User: The target is RNA 2',3'-cyclic phosphodiesterase from Chloroflexota.

Target sequence: MNQIRTFIAVDLPQPVLDTIEKDFFRLQKILSKDLIRWVSIENIHLTLKFLGNTPTTHIDFLKQILLHVADSHAAFDLQIQSIGSFPSLKLPRVIWLGILTSAALTSLQKEVDGAVTKLGYEKEARAFSAHLTLGRVKQNIQSSDLQKIRSALETFQLGKIPLAKVDSLHLYQSDLHANGSLYTKLFSVMLKR

Starting binder: MSYGLSSEERRVLRRIYEALNREFEKLWEKVEAEDPEDIGNNAEFDVLEELAARMEIISELLA

The predicted pose of the binder on its target:
Amino acid sequence: MNQIRTFIAVDLPQPVLDTIEKDFFRLQKILSKDLIRWVSIENIHLTLKFLGNTPTTHIDFLKQILLHVADSHAAFDLQIQSIGSFPSLKLPRVIWLGILTSAALTSLQKEVDGAVTKLGYEKEARAFSAHLTLGRVKQNIQSSDLQKIRSALETFQLGKIPLAKVDSLHLYQSDLHANGSLYTKLFSVMLKR
Amino acid sequence: MSYGLSSEERRVLRRIYEALNREFEKLWEKVEAEDPEDIGNNAEFDVLEELAARMEIISELLA
Repeated sequence: MNQIRTFIAVDLPQPVLDTIEKDFFRLQKILSKDLIRWVSIENIHLTLKFLGNTPTTHIDFLKQILLHVADSHAAFDLQIQSIGSFPSLKLPRVIWLGILTSAALTSLQKEVDGAVTKLGYEKEARAFSAHLTLGRVKQNIQSSDLQKIRSALETFQLGKIPLAKVDSLHLYQSDLHANGSLYTKLFSVMLKR
Repeated sequence: MSYGLSSEERRVLRRIYEALNREFEKLWEKVEAEDPEDIGNNAEFDVLEELAARMEIISELLA
């Protein structure tokens, strides 16, 4: 095993995941598994940087990078506030919960993105778009099914979701299974305070 | 009252739509394979949004 797939992410607190699960379950009742490949609730996270194929020789260096980054960033809150889709509501392919941009989140993501360049990972060309992936629309669905998804998203009312405290930074391994992705937390570090 | 498009114009727009959709699907598969967890932040996501926007315009014209 010379390479594994990895990403750097922050987790959501369990009480926040429990709250999201209620809205997530309601949405799943509206949009069947015939249309959407839903993410398991335990796999919902905020990805800061996808590294992709990662030589196992990089893992110790990545741990040191995360330690360094975490030492200069305080814990902060995330505000989850919307539901939507990529690339658009009329052509939905990924269903997501939006996260309000903040200076703390942007600063953390920017430093992670920059720091991994020392190992040859390319900087992101686009501005960071913070979101939580809920599911992926299956291929080759009918245009009437796209209208169902659009209508469901336009009318769906999120319940009140408490602020999500982010106090740690994680390196994850991602493995693909028939039933979805399996994530293994390789390293975790606490942010300041 | 406004006019719809001619039969020939509709056939051309459908072919353009189908070509755009093929390009969109190819690029989507590539982006999803590269950044399955971060599609919205992939460098080529602007191209996906542009293809989607063009397809949406054509779909409205054909409606």

Expert: All structures and binding outcomes here are computed predictions about the interface, with no measurements behind them.

User: What does A43E do in the binder's second helix?

Expert: Predicted binding is essentially unchanged, so the starting design remains the parent. Ala43 has no steady target contact, and Glu43 sits near the target's like-charged Glu122 at no evident cost.

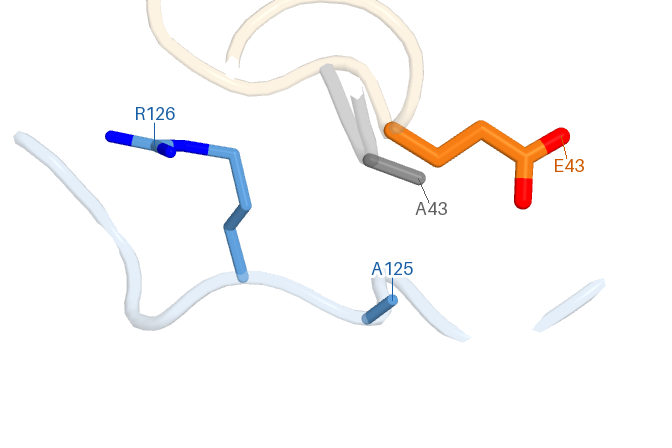
A43E beside target Ala125 and Arg126, with the old side chain gray, the new one orange and target residues blue. Dashes in these pictures mark polar contacts in a single prediction; the discussion ignores those that don't recur across predictions.

User: And F45E, in the same helix?

Expert: This mutant performs about like the parent in silico and is set aside. Phe45 rests against target Phe86, Pro87 and Arg126. Glutamate still reaches Phe86 and Arg126, suggesting that the ring is dispensable.

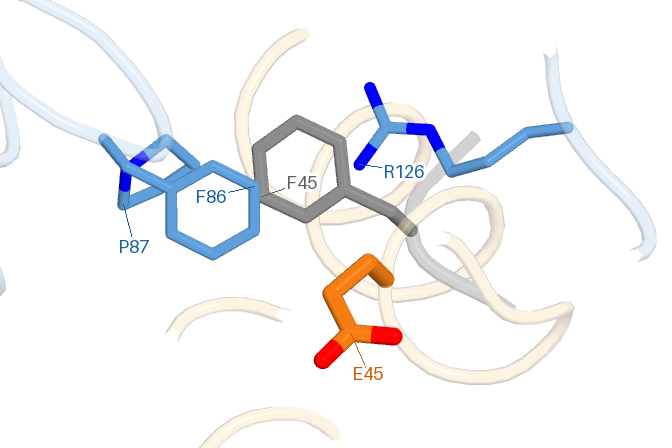
F45E with target Phe86, Pro87 and Arg126.

User: What about W28A in the first helix?

Expert: It is predicted to diminish binding, so Trp28 stays. Its broad ring lies against target Pro87, Arg93 and Val94, a surface alanine probably cannot cover, though the mutant cannot be placed reliably on the target.

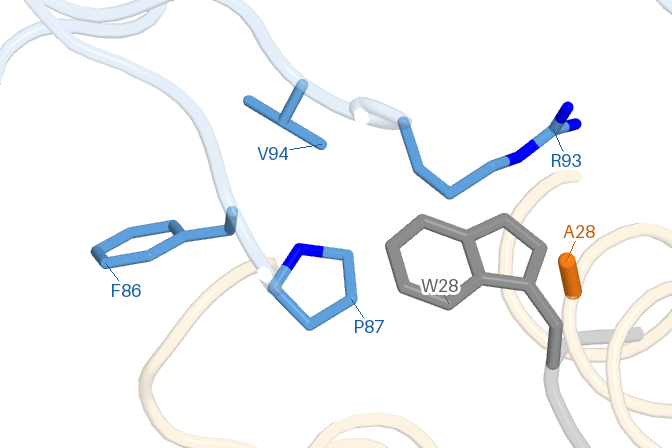
W28A with target Phe86, Pro87, Arg93 and Val94.

User: How do D38H in the connecting loop and E60D in the second helix fare together?

Expert: The pair is predicted to boost binding and is carried forward. Asp38 sits near the target's negatively charged Glu124, whereas His38 nestles against target Phe7, Thr47, Phe50 and Tyr183 and hydrogen-bonds to His45 and Thr47. Binder position 60 keeps its salt bridge to target Lys90. Less repulsion and more packing could explain the gain, but neither replacement is tested alone.

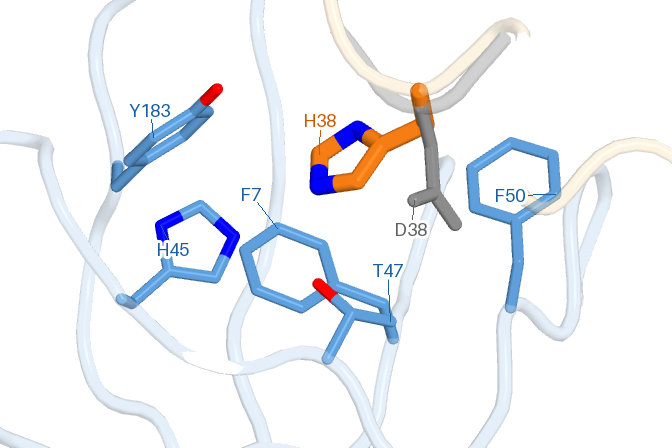
D38H, with the old binder overlaid on the new pose, among target Phe7, His45, Thr47, Phe50 and Tyr183.

User: What happens with E56H in the second helix?

Expert: Predicted binding is reduced, and the parent stands. Glu56 hydrogen-bonds to target Ser88 and lies against Lys90. The mutant has no trustworthy bound model, but histidine may suit that hydroxyl and positive charge less well than a carboxylate does.

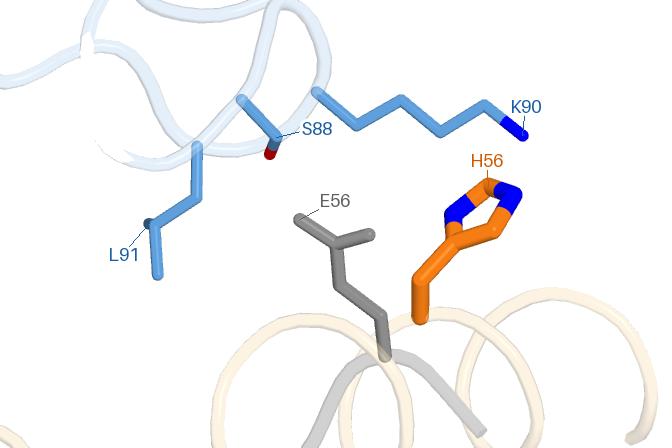
E56H with target Ser88, Lys90 and Leu91.

User: And F24Y in the first helix?

Expert: Predicted binding holds level, so Phe24 is retained. Both rings touch target Pro87. Tyrosine loses the contact with target Arg93, which gains a possibly compensating salt bridge to binder Glu32.

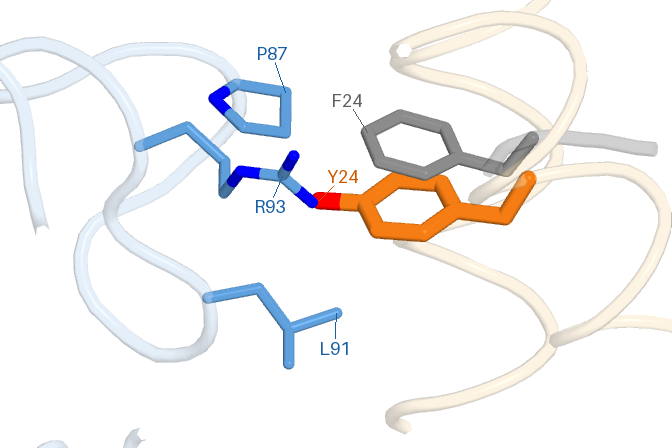
F24Y with target Pro87, Leu91 and Arg93.

User: What does H38Y do in the loop?

Expert: It is computed to be roughly neutral, and His38 stays. Tyrosine keeps the packing against target Thr47 and Phe50, trades Phe7 and Tyr183 for Leu48, Lys49 and Glu124, and hydrogen-bonds to Glu124 instead of His45 and Thr47. Either polar ring seems to find partners here.

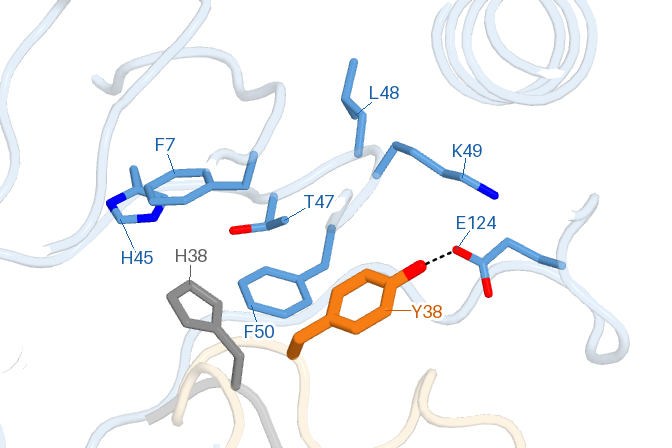
H38Y with target Phe7, His45, Thr47, Leu48, Lys49, Phe50 and Glu124.

User: How about D35G, earlier in that loop?

Expert: This mutant is predicted to bind more tightly and becomes the parent. Asp35 touches target Phe50 and hydrogen-bonds to Ser174, while glycine only grazes target Arg5 and Leu176. Its flexibility may let the neighbors settle differently: binder Glu34 reaches Phe50, and binder Glu37 forms a salt bridge with Arg5 and meets target Phe7, although His38 loses some contacts.

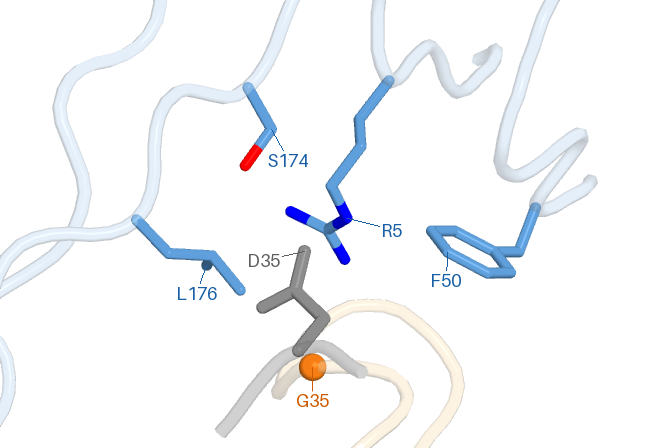
D35G with target Arg5, Phe50, Ser174 and Leu176.

User: What comes of F45S in the second helix?

Expert: Predicted binding is improved, and Ser45 is carried forward. Like phenylalanine, serine touches target Phe86 and Arg126, but binder Trp28, Ile39 and Leu48 now also gather around Phe86. The small side chain may make room for them, outweighing losses such as the salt bridge from binder Glu32 to target Arg136.

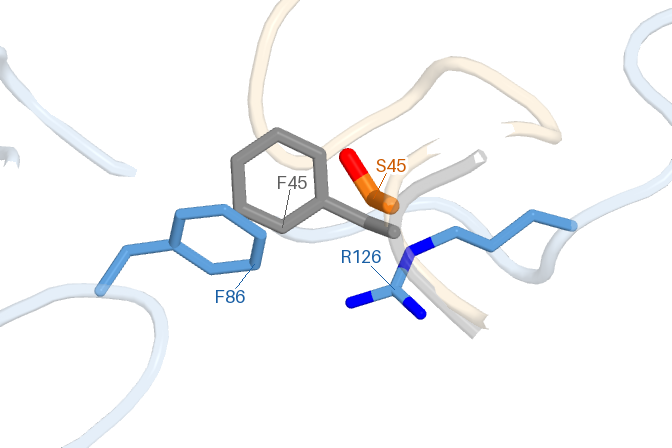
F45S with target Phe86 and Arg126.

User: And E34A, at the end of the first helix?

Expert: It makes little difference to predicted binding and is not kept. Glu34 has a backbone hydrogen bond with target Arg5, while alanine merely brushes Arg5 and Phe50. The acidic side chain appears to add little.

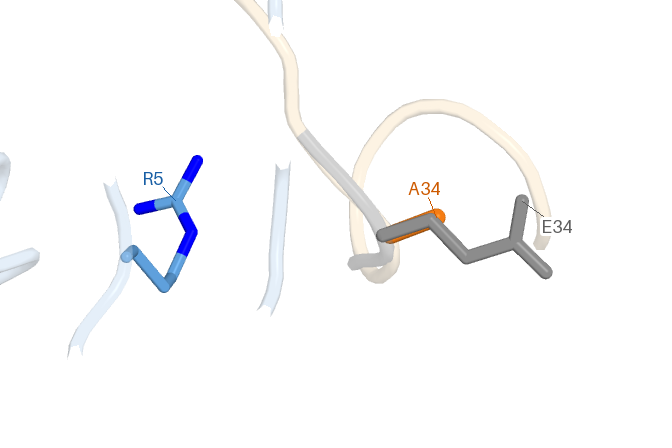
E34A with target Arg5.

User: What about S2N near the binder's N-terminus, together with D46T in the second helix?

Expert: The mutant roughly matches the parent in silico, so neither replacement is adopted. Position 2 has no steady target contact either way. Thr46 exchanges aspartate's packing and salt bridge with target Arg126 for a hydrogen bond, perhaps an adequate substitute.

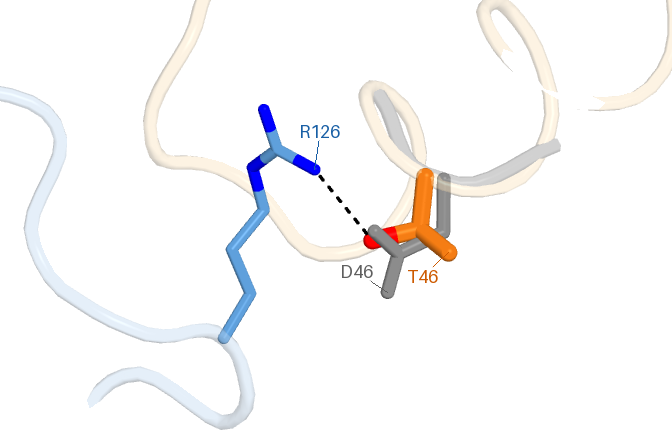
D46T with target Arg126.

User: How does S45V fare in that helix?

Expert: It is computed to be strongly unfavorable, so serine stays. Both residues touch target Phe86 and Arg126, and the contacts do not explain the drop. Valine branches close to the backbone, which might fit poorly at this helical site.

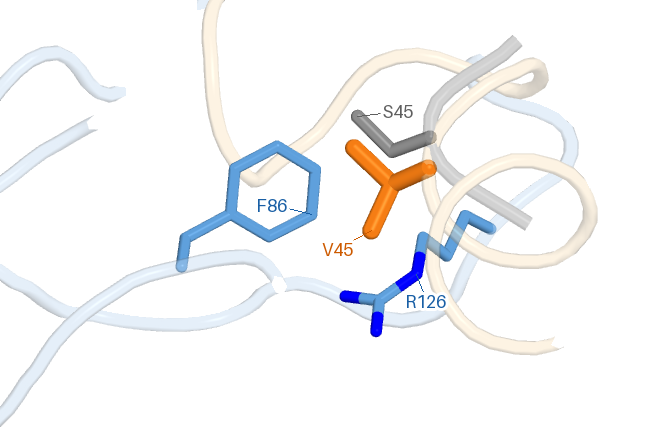
S45V with target Phe86 and Arg126.

User: And H38E in the loop?

Expert: This mutant is predicted to bind more weakly and is dropped. In the current parent, His38 lies against target Phe50 and Glu124 and hydrogen-bonds to the latter. Glutamate keeps the Phe50 contact but puts a negative charge beside Glu124, as the original aspartate does. Repulsion is a plausible cause, since uncharged tyrosine is tolerated.

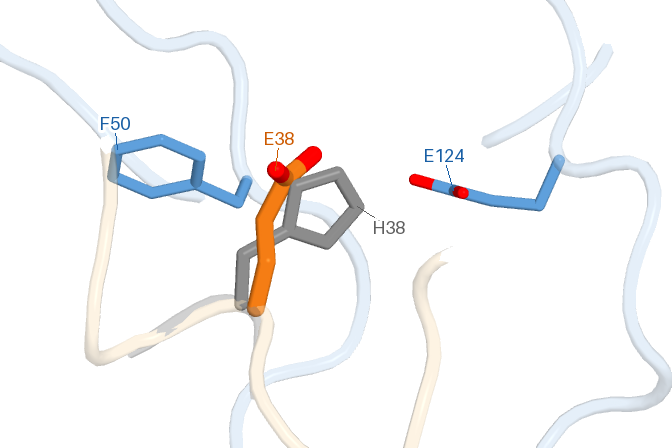
H38E with target Phe50 and Glu124.

User: What does I39K do at the next loop position?

Expert: Predicted binding falls sharply, and Ile39 is retained. Isoleucine makes a hydrophobic contact with target Phe86. No dependable bound arrangement emerges for lysine, but burying its charge there would probably be costly.

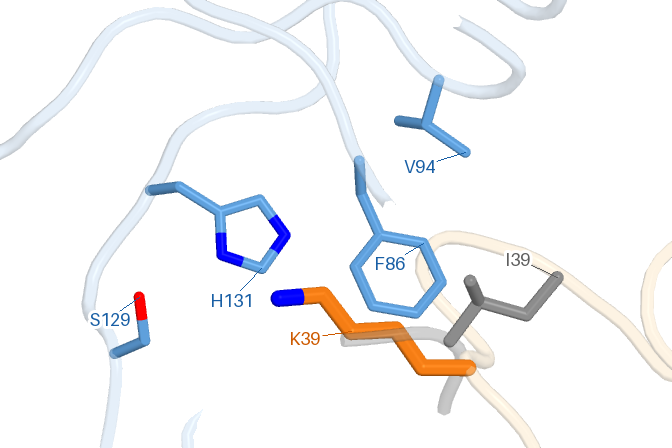
I39K with target Phe86, Val94, Ser129 and His131.

User: How about S45W in the second helix?

Expert: It underperforms the parent in silico by a wide margin and is discarded. Tryptophan still touches target Phe86 and Arg126, but binder Trp28 loses target Val94, and binder His38 loses target Glu124. The bulky ring may push other parts of the interface out of place.

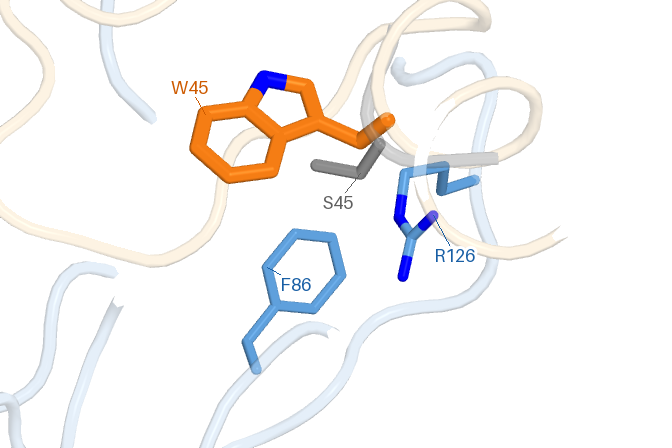
S45W with target Phe86 and Arg126.

User: And E56K, farther along that helix?

Expert: It is predicted to diminish binding greatly, so Glu56 stays. Lysine still touches target Lys90 but loses the hydrogen bond to Ser88. It also brings positive charges together, which may explain why it fares worse than histidine.

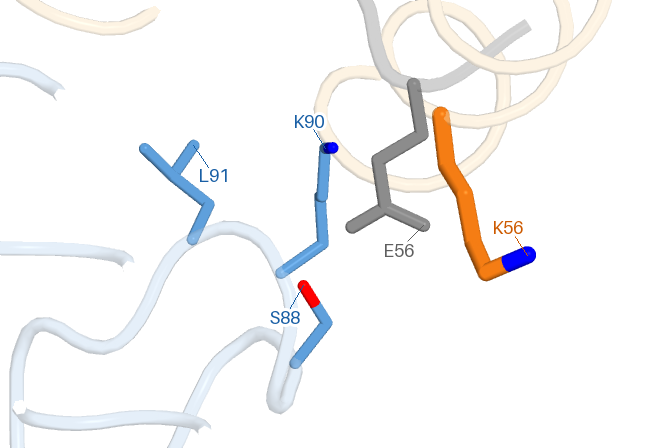
E56K with target Ser88, Lys90 and Leu91.

User: Which design is best overall?

Expert: The parent carrying D35G, D38H, F45S and E60D, which far outperforms the start in silico and has a confidently modelled interface.

Its sequence: MSYGLSSEERRVLRRIYEALNREFEKLWEKVEAEGPEHIGNNAESDVLEELAARMEIISDLLA

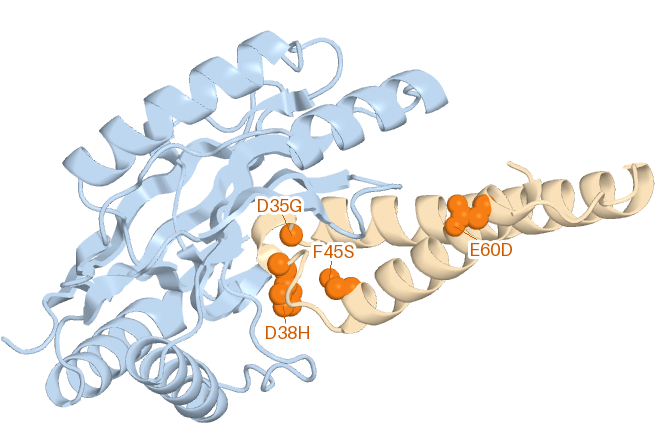
The whole final complex, with the target pale blue, the binder pale orange and side chains that differ from the start as orange spheres.

User: What does this target want from a binder?

Expert: The predictions favor hydrophobic cover over target Phe86, Pro87, Leu91 and Val94, supplied by binder Phe24, Trp28, Ile39, Leu48, Ala52 and Met55. Among those varied, a large ring at 28 and a nonpolar side chain at 39 appear important, while 24 also accepts tyrosine. Serine is preferred at 45, ahead of phenylalanine and glutamate.

Around that patch, the models favor acidic binder residues facing the target's basic ones: Glu25 with Arg93, Asp46 and Glu49 with Arg126, and Glu56 and Asp60 with Lys90, where Glu56 also bonds to target Ser88. In the binder's loop, they favor glycine at 35 and a polar ring at 38 against target Phe50, with binder Glu37 hydrogen-bonding to target Ser174 and Tyr183.

In the binder, the predictions argue against alanine at 28, an acid at 38, lysine at 39, valine or tryptophan at 45, and histidine or lysine at 56.